A lysine on a helical face of 5-demethoxyubiquinone hydroxylase, a mitochondrial enzyme of coenzyme Q synthesis, marked the site for this 72-residue minibinder. Beside it lay a hydrophobic patch bordered by charged side chains. All structures and outcomes described here were computed, and none was measured in an experiment.

Target sequence: STSSAALPPYRTAIVHPIVRVDHAGELAADSIYAGQLAVLPKNHRFVPVVEEMRREEKRHLDEMERLVAKYGVRPTALAPICSVAGFLLGAGTALMGEKAAMACTIAVEEVIGQHYNDQIKQLLADNPDAHRELVEKLVEFRDDEMEHHDTGVRHEGLEAPFYDALKTVIQTGCKTAIWITQRI

Starting binder: MDPELQKKIAKLYAEIQRLKAKKAALYGKDGELEAATQAEIERLDKQLDALVDEVIILWQEEDNEAGKEELQ

Backbone model:
């Protein structure tokens, strides 16, 4: 028999905003890399690196779309804006140079990694067994984003001209977008 | 299922909840944080990160034990 005690149901008020924001974030991440690839010369030594990171973001996006369907989450109304903004950020930083493109990756992934950490802690602090599947996916995504961060460091992103200013602008924009998307 | 493993996991859930509550209490000072309070927030975040990692490890141990039982 399968008549073990039912786990409490997941907390919709916690789960839906998380999935909504993260789905938009993965759309933006894919678009950032698309923008970088649109600018970088096709034979540039960084292109295979960015293509691999983009493939991982597409896998994350596919998984977030499944979670949207599974939990019945309304996608954010801002999704097309997130895609456009991501593309312009990726293309814009790649136009500044390949090191600035890597600096963009570093700055974004630092914010996104911490964002995933905050969500994981929230899910584990409230009804953790019912949220286990989502936690496991966010941990996987966090670890992948930390690797993308490290890849950017290994590919000279910290050497970008005006790195501290670029980082500040990008991270402020990311945090603002997350704050807005959590609410709408 | 290993009752000792489930007991360890439950203790980690409780500790995560306790540390999150402790962190939240520091923000009740009008949201502006002094330098000393900011350092305590960062310390709590490091502790929470370690507890999260432990939960993930123990969940995998739990799954491995469940998988062994189904194979037998």
């Amino acid at each position: 028999s399968t008549s073990s005690a039912a786990l409490p149901p997941y907390r919709t008020a916690i789960v839906h905003p998380i999935v909504r924001v993260d789905h938009a974030g993965e759309l933006a991440a894919d678009s950032i890399y698309a923008g970088q690839l649109a600018v970088l010369p096709k034979n540039h030594r960084f292109v295979p690196v960015v293509e691999e990171m983009r493939r991982e973001e597409k896998r994350h996006l596919d998984e977030m779309e499944r979670l949207v369907a599974k939990y019945g989450v309304r996608p954010t109304a801002l999704a097309p804006i997130c895609s456009v903004a991501g593309f312009l950020l990726g293309a814009g930083t790649a136009l500044m140079g390949e090191k600035a493109a890597m600096a963009c990756t570093i700055a974004v992934e630092e914010v996104i990694g911490q964002h995933y950490n905050d969500q994981i802690k929230q899910l584990l602090a409230d009804n953790p067994d019912a949220h286990r599947e989502l936690v496991e996916k966010l941990v996987e995504f966090r670890d992948d984003e930390m690797e993308h961060h490290d890849t950017g460091v290994r590919h000279e992103g910290l050497e970008a001209p005006f790195y501290d200013a670029l980082k500040t602008v990008i991270q402020t924009g990311c945090k603002t977008a997350i704050w807005i998307t959590q609410r709408i | 299922m290993d009752p000792e493993l489930q007991k360890k996991i439950a203790k980690l859930y409780a500790e995560i909840q306790r540390l999150k509550a402790k962190k939240a209490a520091l923000y009740g000072k009008d949201g502006e944080l002094e330098a000393a309070t900011q350092a305590e927030i960062e310390r709590l975040d490091k502790q929470l990160d370690a507890l999260v990692d432990e939960v993930i490890i123990l969940w995998q141990e739990e799954d491995n034990e469940a998988g062994k039982e189904e194979l037998q």

Residues numbered above 100 belong to the target, and all others to the binder. The lysine was K121, and the patch included I120, L124, A125, V135 and V139. Binder helix 1 lay along the stretch from K121 to D129, while helix 2 ran from K121 across the patch to R132 and R142. Each step applied one or two substitutions to the running best, initially the starting design.

The first step was Y13D/D49Y. Binder Y13 had rested against P128 and D129, hydrogen bonding to the latter, and D49 had formed a salt bridge with K121. The variant scored far below the start and could not be placed reliably on the target. An aspartate at 13 would face another acid, and a tyrosine at 49 could not pair with the lysine's charge, so either might have been responsible.

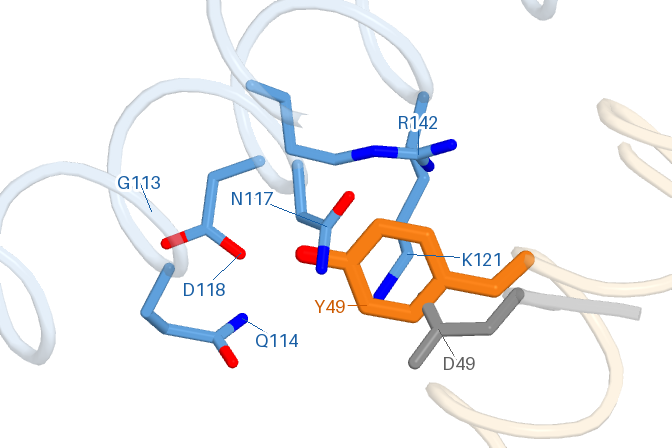
D49Y laid onto the earlier pose near target N117, D118 and K121, with the old side chain gray, the new one orange and target residues blue. These views use one predicted model apiece and draw its polar contacts as dashes; the text follows the consensus of the predictions, so the two can differ.

Next came V52A/Q60K, on helix 2. V52 had sat against I120 and L124, while Q60 had no lasting contact. Predicted affinity increased, and this became the running best. A52 only grazed its neighbours and K60 found no partner, but D49 now leaned on K121 and V55 reached L124, as K20 drew away from K121 and Q122. The smaller residue may have let the helix settle closer, although neither substitution was tested alone.

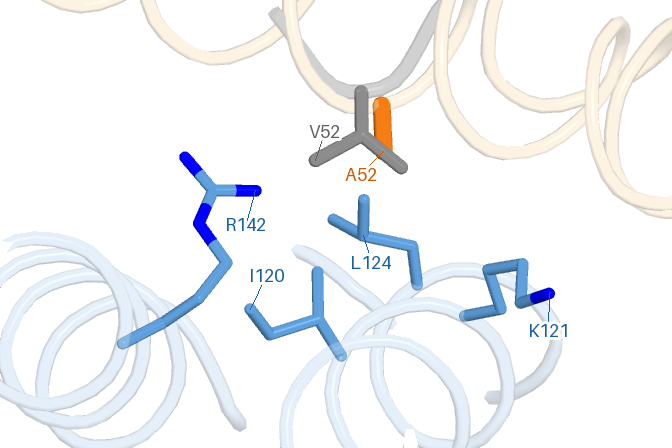
V52A beside target I120, K121 and L124.

L48T/E62D altered a leucine that lay against K121 and a glutamate that formed a salt bridge with R132. The predicted loss was large, and the binder's position became uncertain. Threonine offers less hydrophobic surface to the lysine's carbon chain and favors helices less than leucine, while aspartate has a shorter reach than glutamate. This step could not separate those effects.

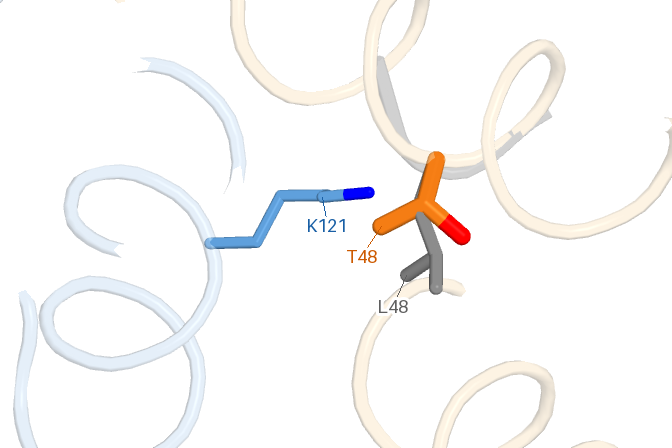
L48T next to target K121.

V55L enlarged the valine that now touched L124. The modelled interface deteriorated sharply. Leucine still met L124, and W59 picked up P128, but I16 lost A125. The extra bulk may have disturbed how the two helices sat together on the target.

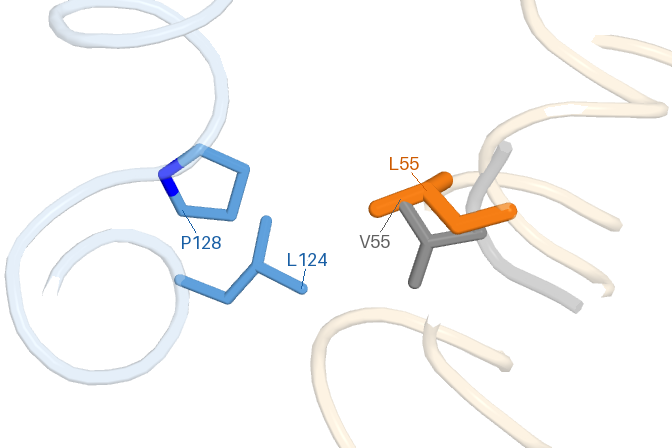
V55L with target L124 and P128.

Y13W/W59E changed two aromatic residues. Y13 had its contacts with P128 and D129, and W59 had spread across L124, R132, V135 and E136, with a backbone hydrogen bond to R132. The pair was expected to hurt badly, and no dependable binding arrangement emerged. Glutamate would give up the broad ring surface and put a negative charge near E136, while tryptophan at 13 would lack the tyrosine's hydroxyl. Both were plausible causes.

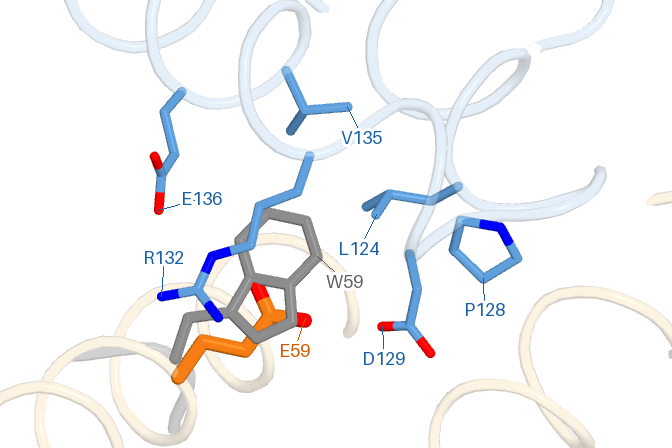
W59E laid onto the earlier pose among target L124, R132, V135 and E136.

Y27R replaced a loop tyrosine that made no sustained contact with the target. Predicted affinity was essentially unchanged, and the substitution was not kept. The arginine also stayed clear of the target, which probably explained the indifference.

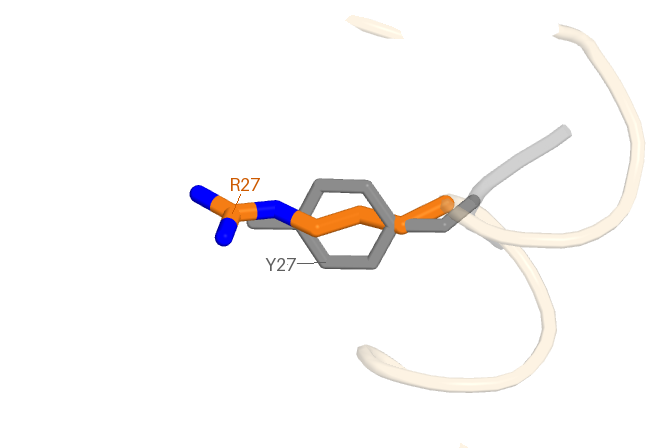
Y27R, with no target residue near enough to draw.

E62L put a hydrophobic residue in place of the glutamate paired with R132. It scored level with the running best and was set aside. Leucine made no persistent contact, so this salt bridge appeared dispensable, perhaps because binder D63 also paired with R132.

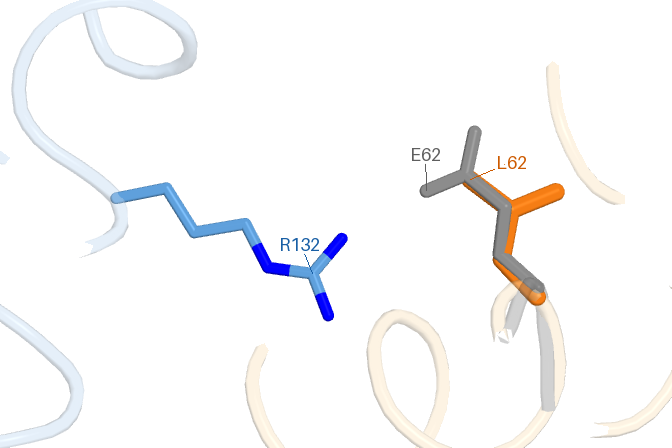
E62L near target R132.

With V55I, the valine against L124 gained one carbon while keeping its branching. The result was a large predicted loss. Isoleucine still touched L124, and the contacts offered no explanation. Together with V55L, it suggested that there was little spare room here.

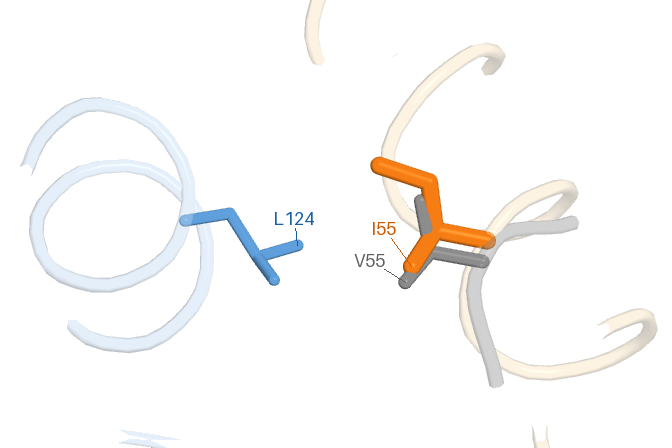
V55I against target L124.

D49E lengthened an aspartate that lay against N117 and K121 and formed a salt bridge with the lysine. Predicted affinity decreased steeply. The glutamate kept N117 but lost K121, and V55 came off L124. The charge was the same, so the longer chain had probably carried the carboxylate out of position.

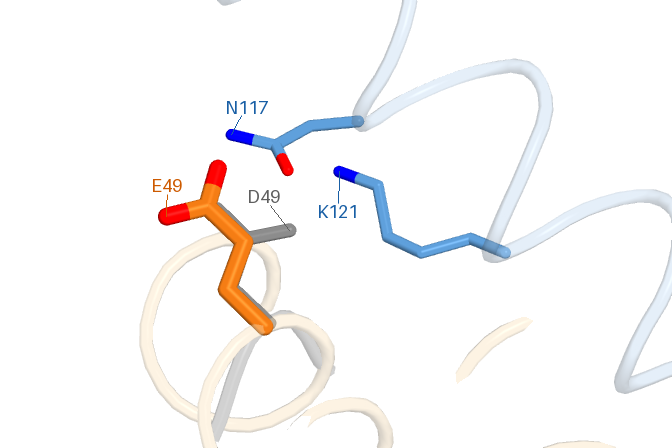
D49E with target N117 and K121.

D53E made the same extension to the aspartate paired with R142. The modelled interface neither improved nor deteriorated appreciably, and D53 stayed. The glutamate preserved the salt bridge, presumably because the long, flexible arginine could meet either acid.

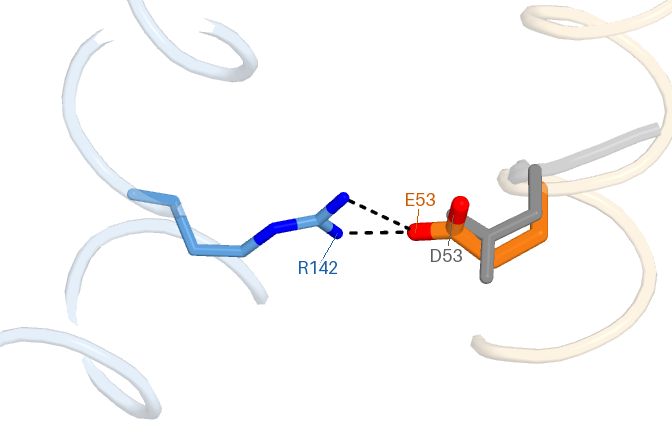
D53E facing target R142.

E62D, this time alone, shortened the glutamate that reached R132. The variant scored below the running best. Aspartate made only marginal contact with the arginine, but E62L had lost the salt bridge at no predicted cost. A likelier reason was that aspartate favors helices less than either glutamate or leucine. The predicted loss was smaller than for L48T/E62D, suggesting that L48T had contributed there.

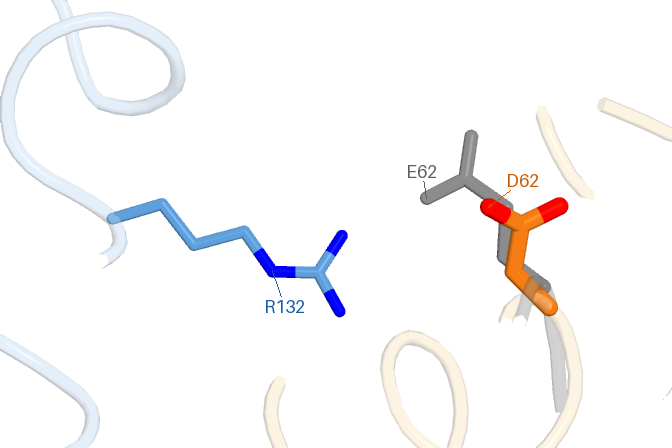
E62D near target R132.

D49A removed the carboxylate from the residue touching N117 and bridging to K121. A large predicted loss followed. Alanine still touched K121 but could form no polar bond to it. Elsewhere, Y13 lost its hydrogen bond to D129 and V55 left L124, while W59 gained P128 and K23 moved away from the like charge of K121. A polar contact at 49 seemed to help position the whole binder.

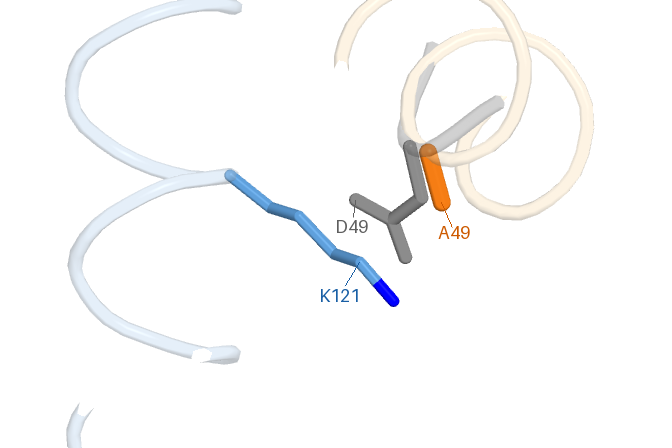
D49A beside target K121, with the old binder laid onto the new pose.

Y13M/A52L replaced the tyrosine at P128 and D129 and enlarged the alanine that skimmed I120 and L124. This variant scored far below the running best, and the binder shifted on the target. L52 made fuller contact with I120 and L124, but M13 now lay at K121 and A125. M1 and Q6 reached P128 and I9 met L124, while I16 and K20 lost their hold on the patch. Either the missing tyrosine or the bulk at 52 could have displaced helix 1.

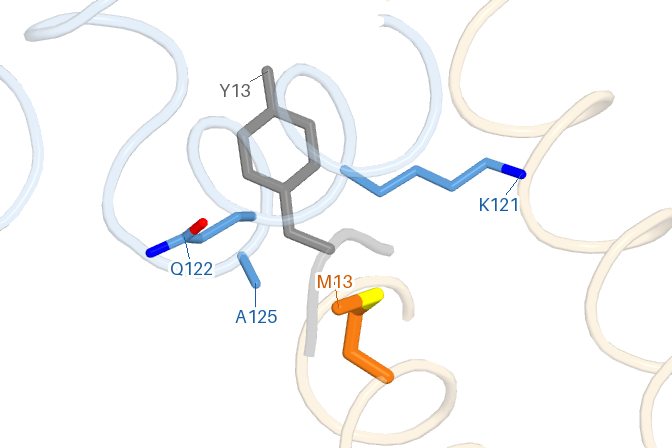
Y13M with target K121, Q122 and A125, the old binder laid onto the new pose.

V55A trimmed the valine resting on L124. Predicted affinity decreased, though less than with the larger replacements. Alanine no longer reached the target and I16 lost A125, despite new contacts from I56 to E136 and from W59 to P128. Valine appeared to be long enough to touch L124 without crowding it.

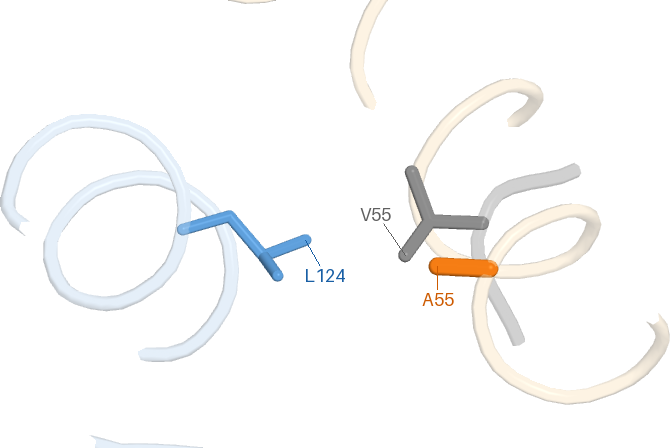
V55A near target L124.

K20M changed a helix 1 lysine whose remaining contact was with A125. The modelled interface improved, and the variant became the running best. Methionine kept A125 and also lay against K121. It probably suited the spot because it offered a similarly long, flexible chain without bringing a positive charge up to the target's lysine.

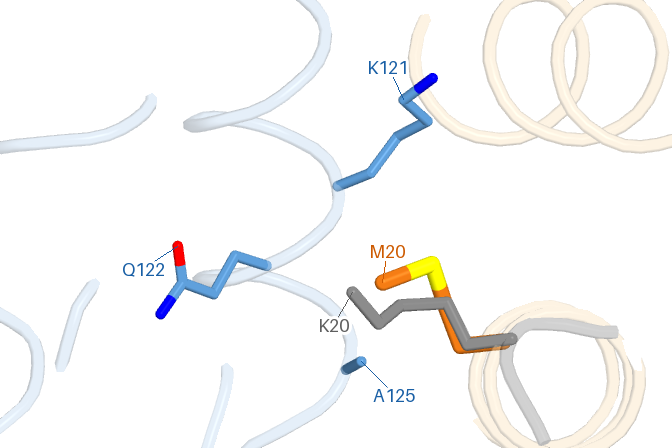
K20M with target K121, Q122 and A125.

In K23F/I56Y, the residues replaced were a lysine close to the like charge of K121 and an isoleucine resting on V139. The combination was expected to hurt and was dropped. F23 made no lasting contact, whereas Y56 touched E136, V139 and E140 and hydrogen bonded to E140. K60 also paired with E140, D45 hydrogen bonded to Q114 and W59 reached P128, but I16 lost A125. The tyrosine may have tilted the binder, although F23 could not be ruled out. New contacts had not been enough for a predicted gain.

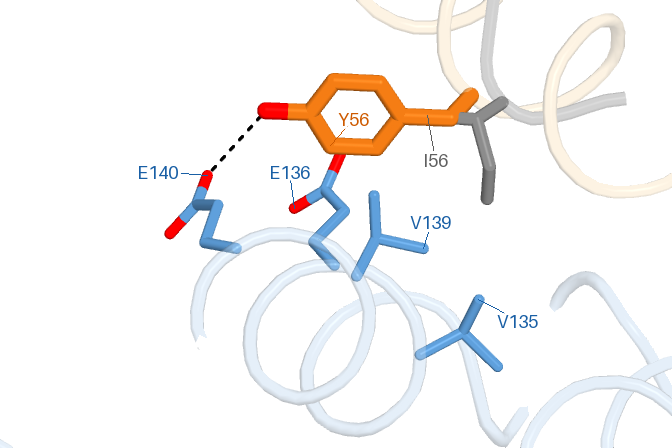
I56Y among target V135, E136, V139 and E140.

Y27R was then tried on the design carrying M20, where the loop tyrosine still had no regular partner. Again there was no clear predicted change, and Y27 was retained. As before, the arginine did not engage the target.

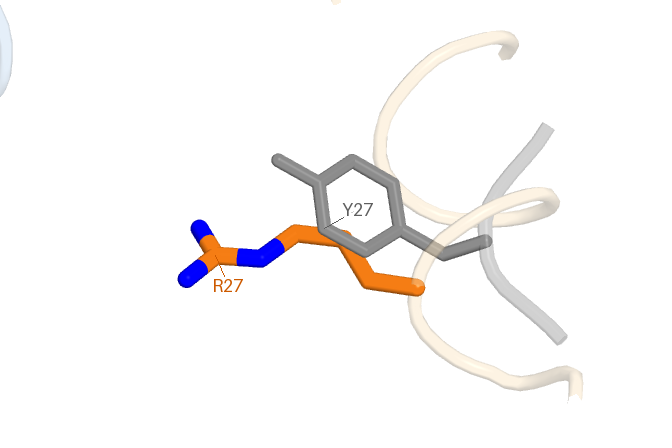
Y27R in the loop, with no target residue close enough to show.

Y27R/D49N combined that loop substitution with an amide in place of the aspartate that touched N117 and bridged to K121. It scored about even with the running best, which stayed in place. R27 remained out of contact, while N49 kept both neighbours and hydrogen bonded to K121. Since Y27R alone had made little difference, asparagine seemed a fair stand-in for aspartate. Length and a polar bond to the lysine apparently mattered more than charge.

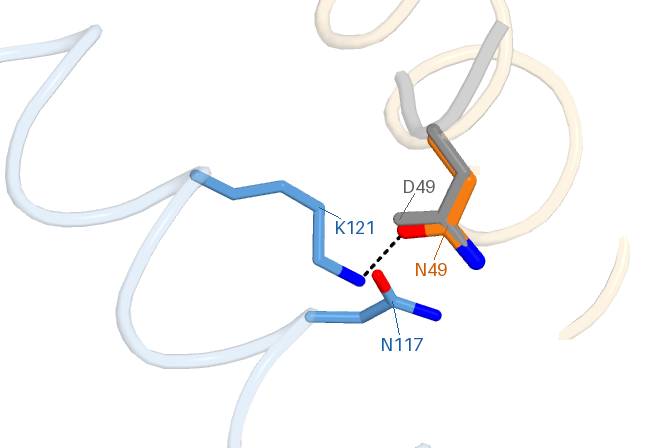
D49N with target N117 and K121.

The best design overall carried K20M/V52A/Q60K. It scored above the start, and its interface was predicted with confidence.

Final binder: MDPELQKKIAKLYAEIQRLMAKKAALYGKDGELEAATQAEIERLDKQLDALADEVIILWKEEDNEAGKEELQ

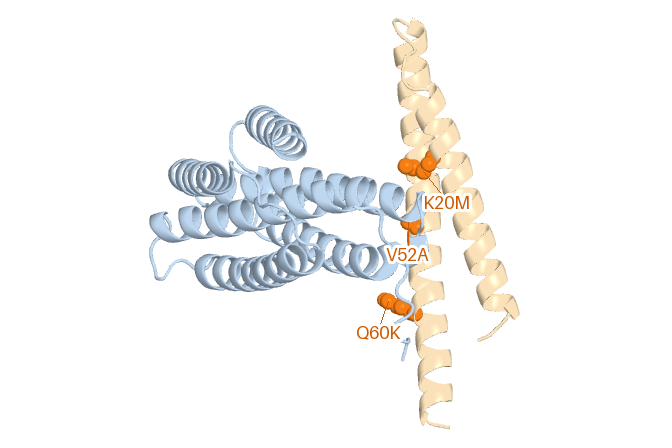
The final complex, with the target pale blue, the binder pale orange and the side chains that differ from the start as orange spheres.

Against this target, the predictions favored a close fit around K121 and L124. K121 was best served by a short polar residue at binder position 49, aspartate or asparagine, with uncharged methionine at 20 and with L48 and the acidic D45 alongside. Over L124, valine at 55 was preferred to both larger and smaller residues. Alanine at 52 accompanied a predicted gain, though only in combination with Q60K.

Y13 at P128 and D129, and W59 across L124, R132, V135 and E136, looked worth keeping, although they were changed only in pairs of substitutions. I16 on L124 and A125 and I56 on V139 supplied further hydrophobic contact. The outer positions were more forgiving: either acid served at 53 opposite R142, glutamate or leucine served at 62, and loop position 27 accepted arginine. The predictions argued against glutamate or alanine at 49, extra bulk at 55, aspartate at 62, and adding contacts in one place while loosening helix 1 from A125.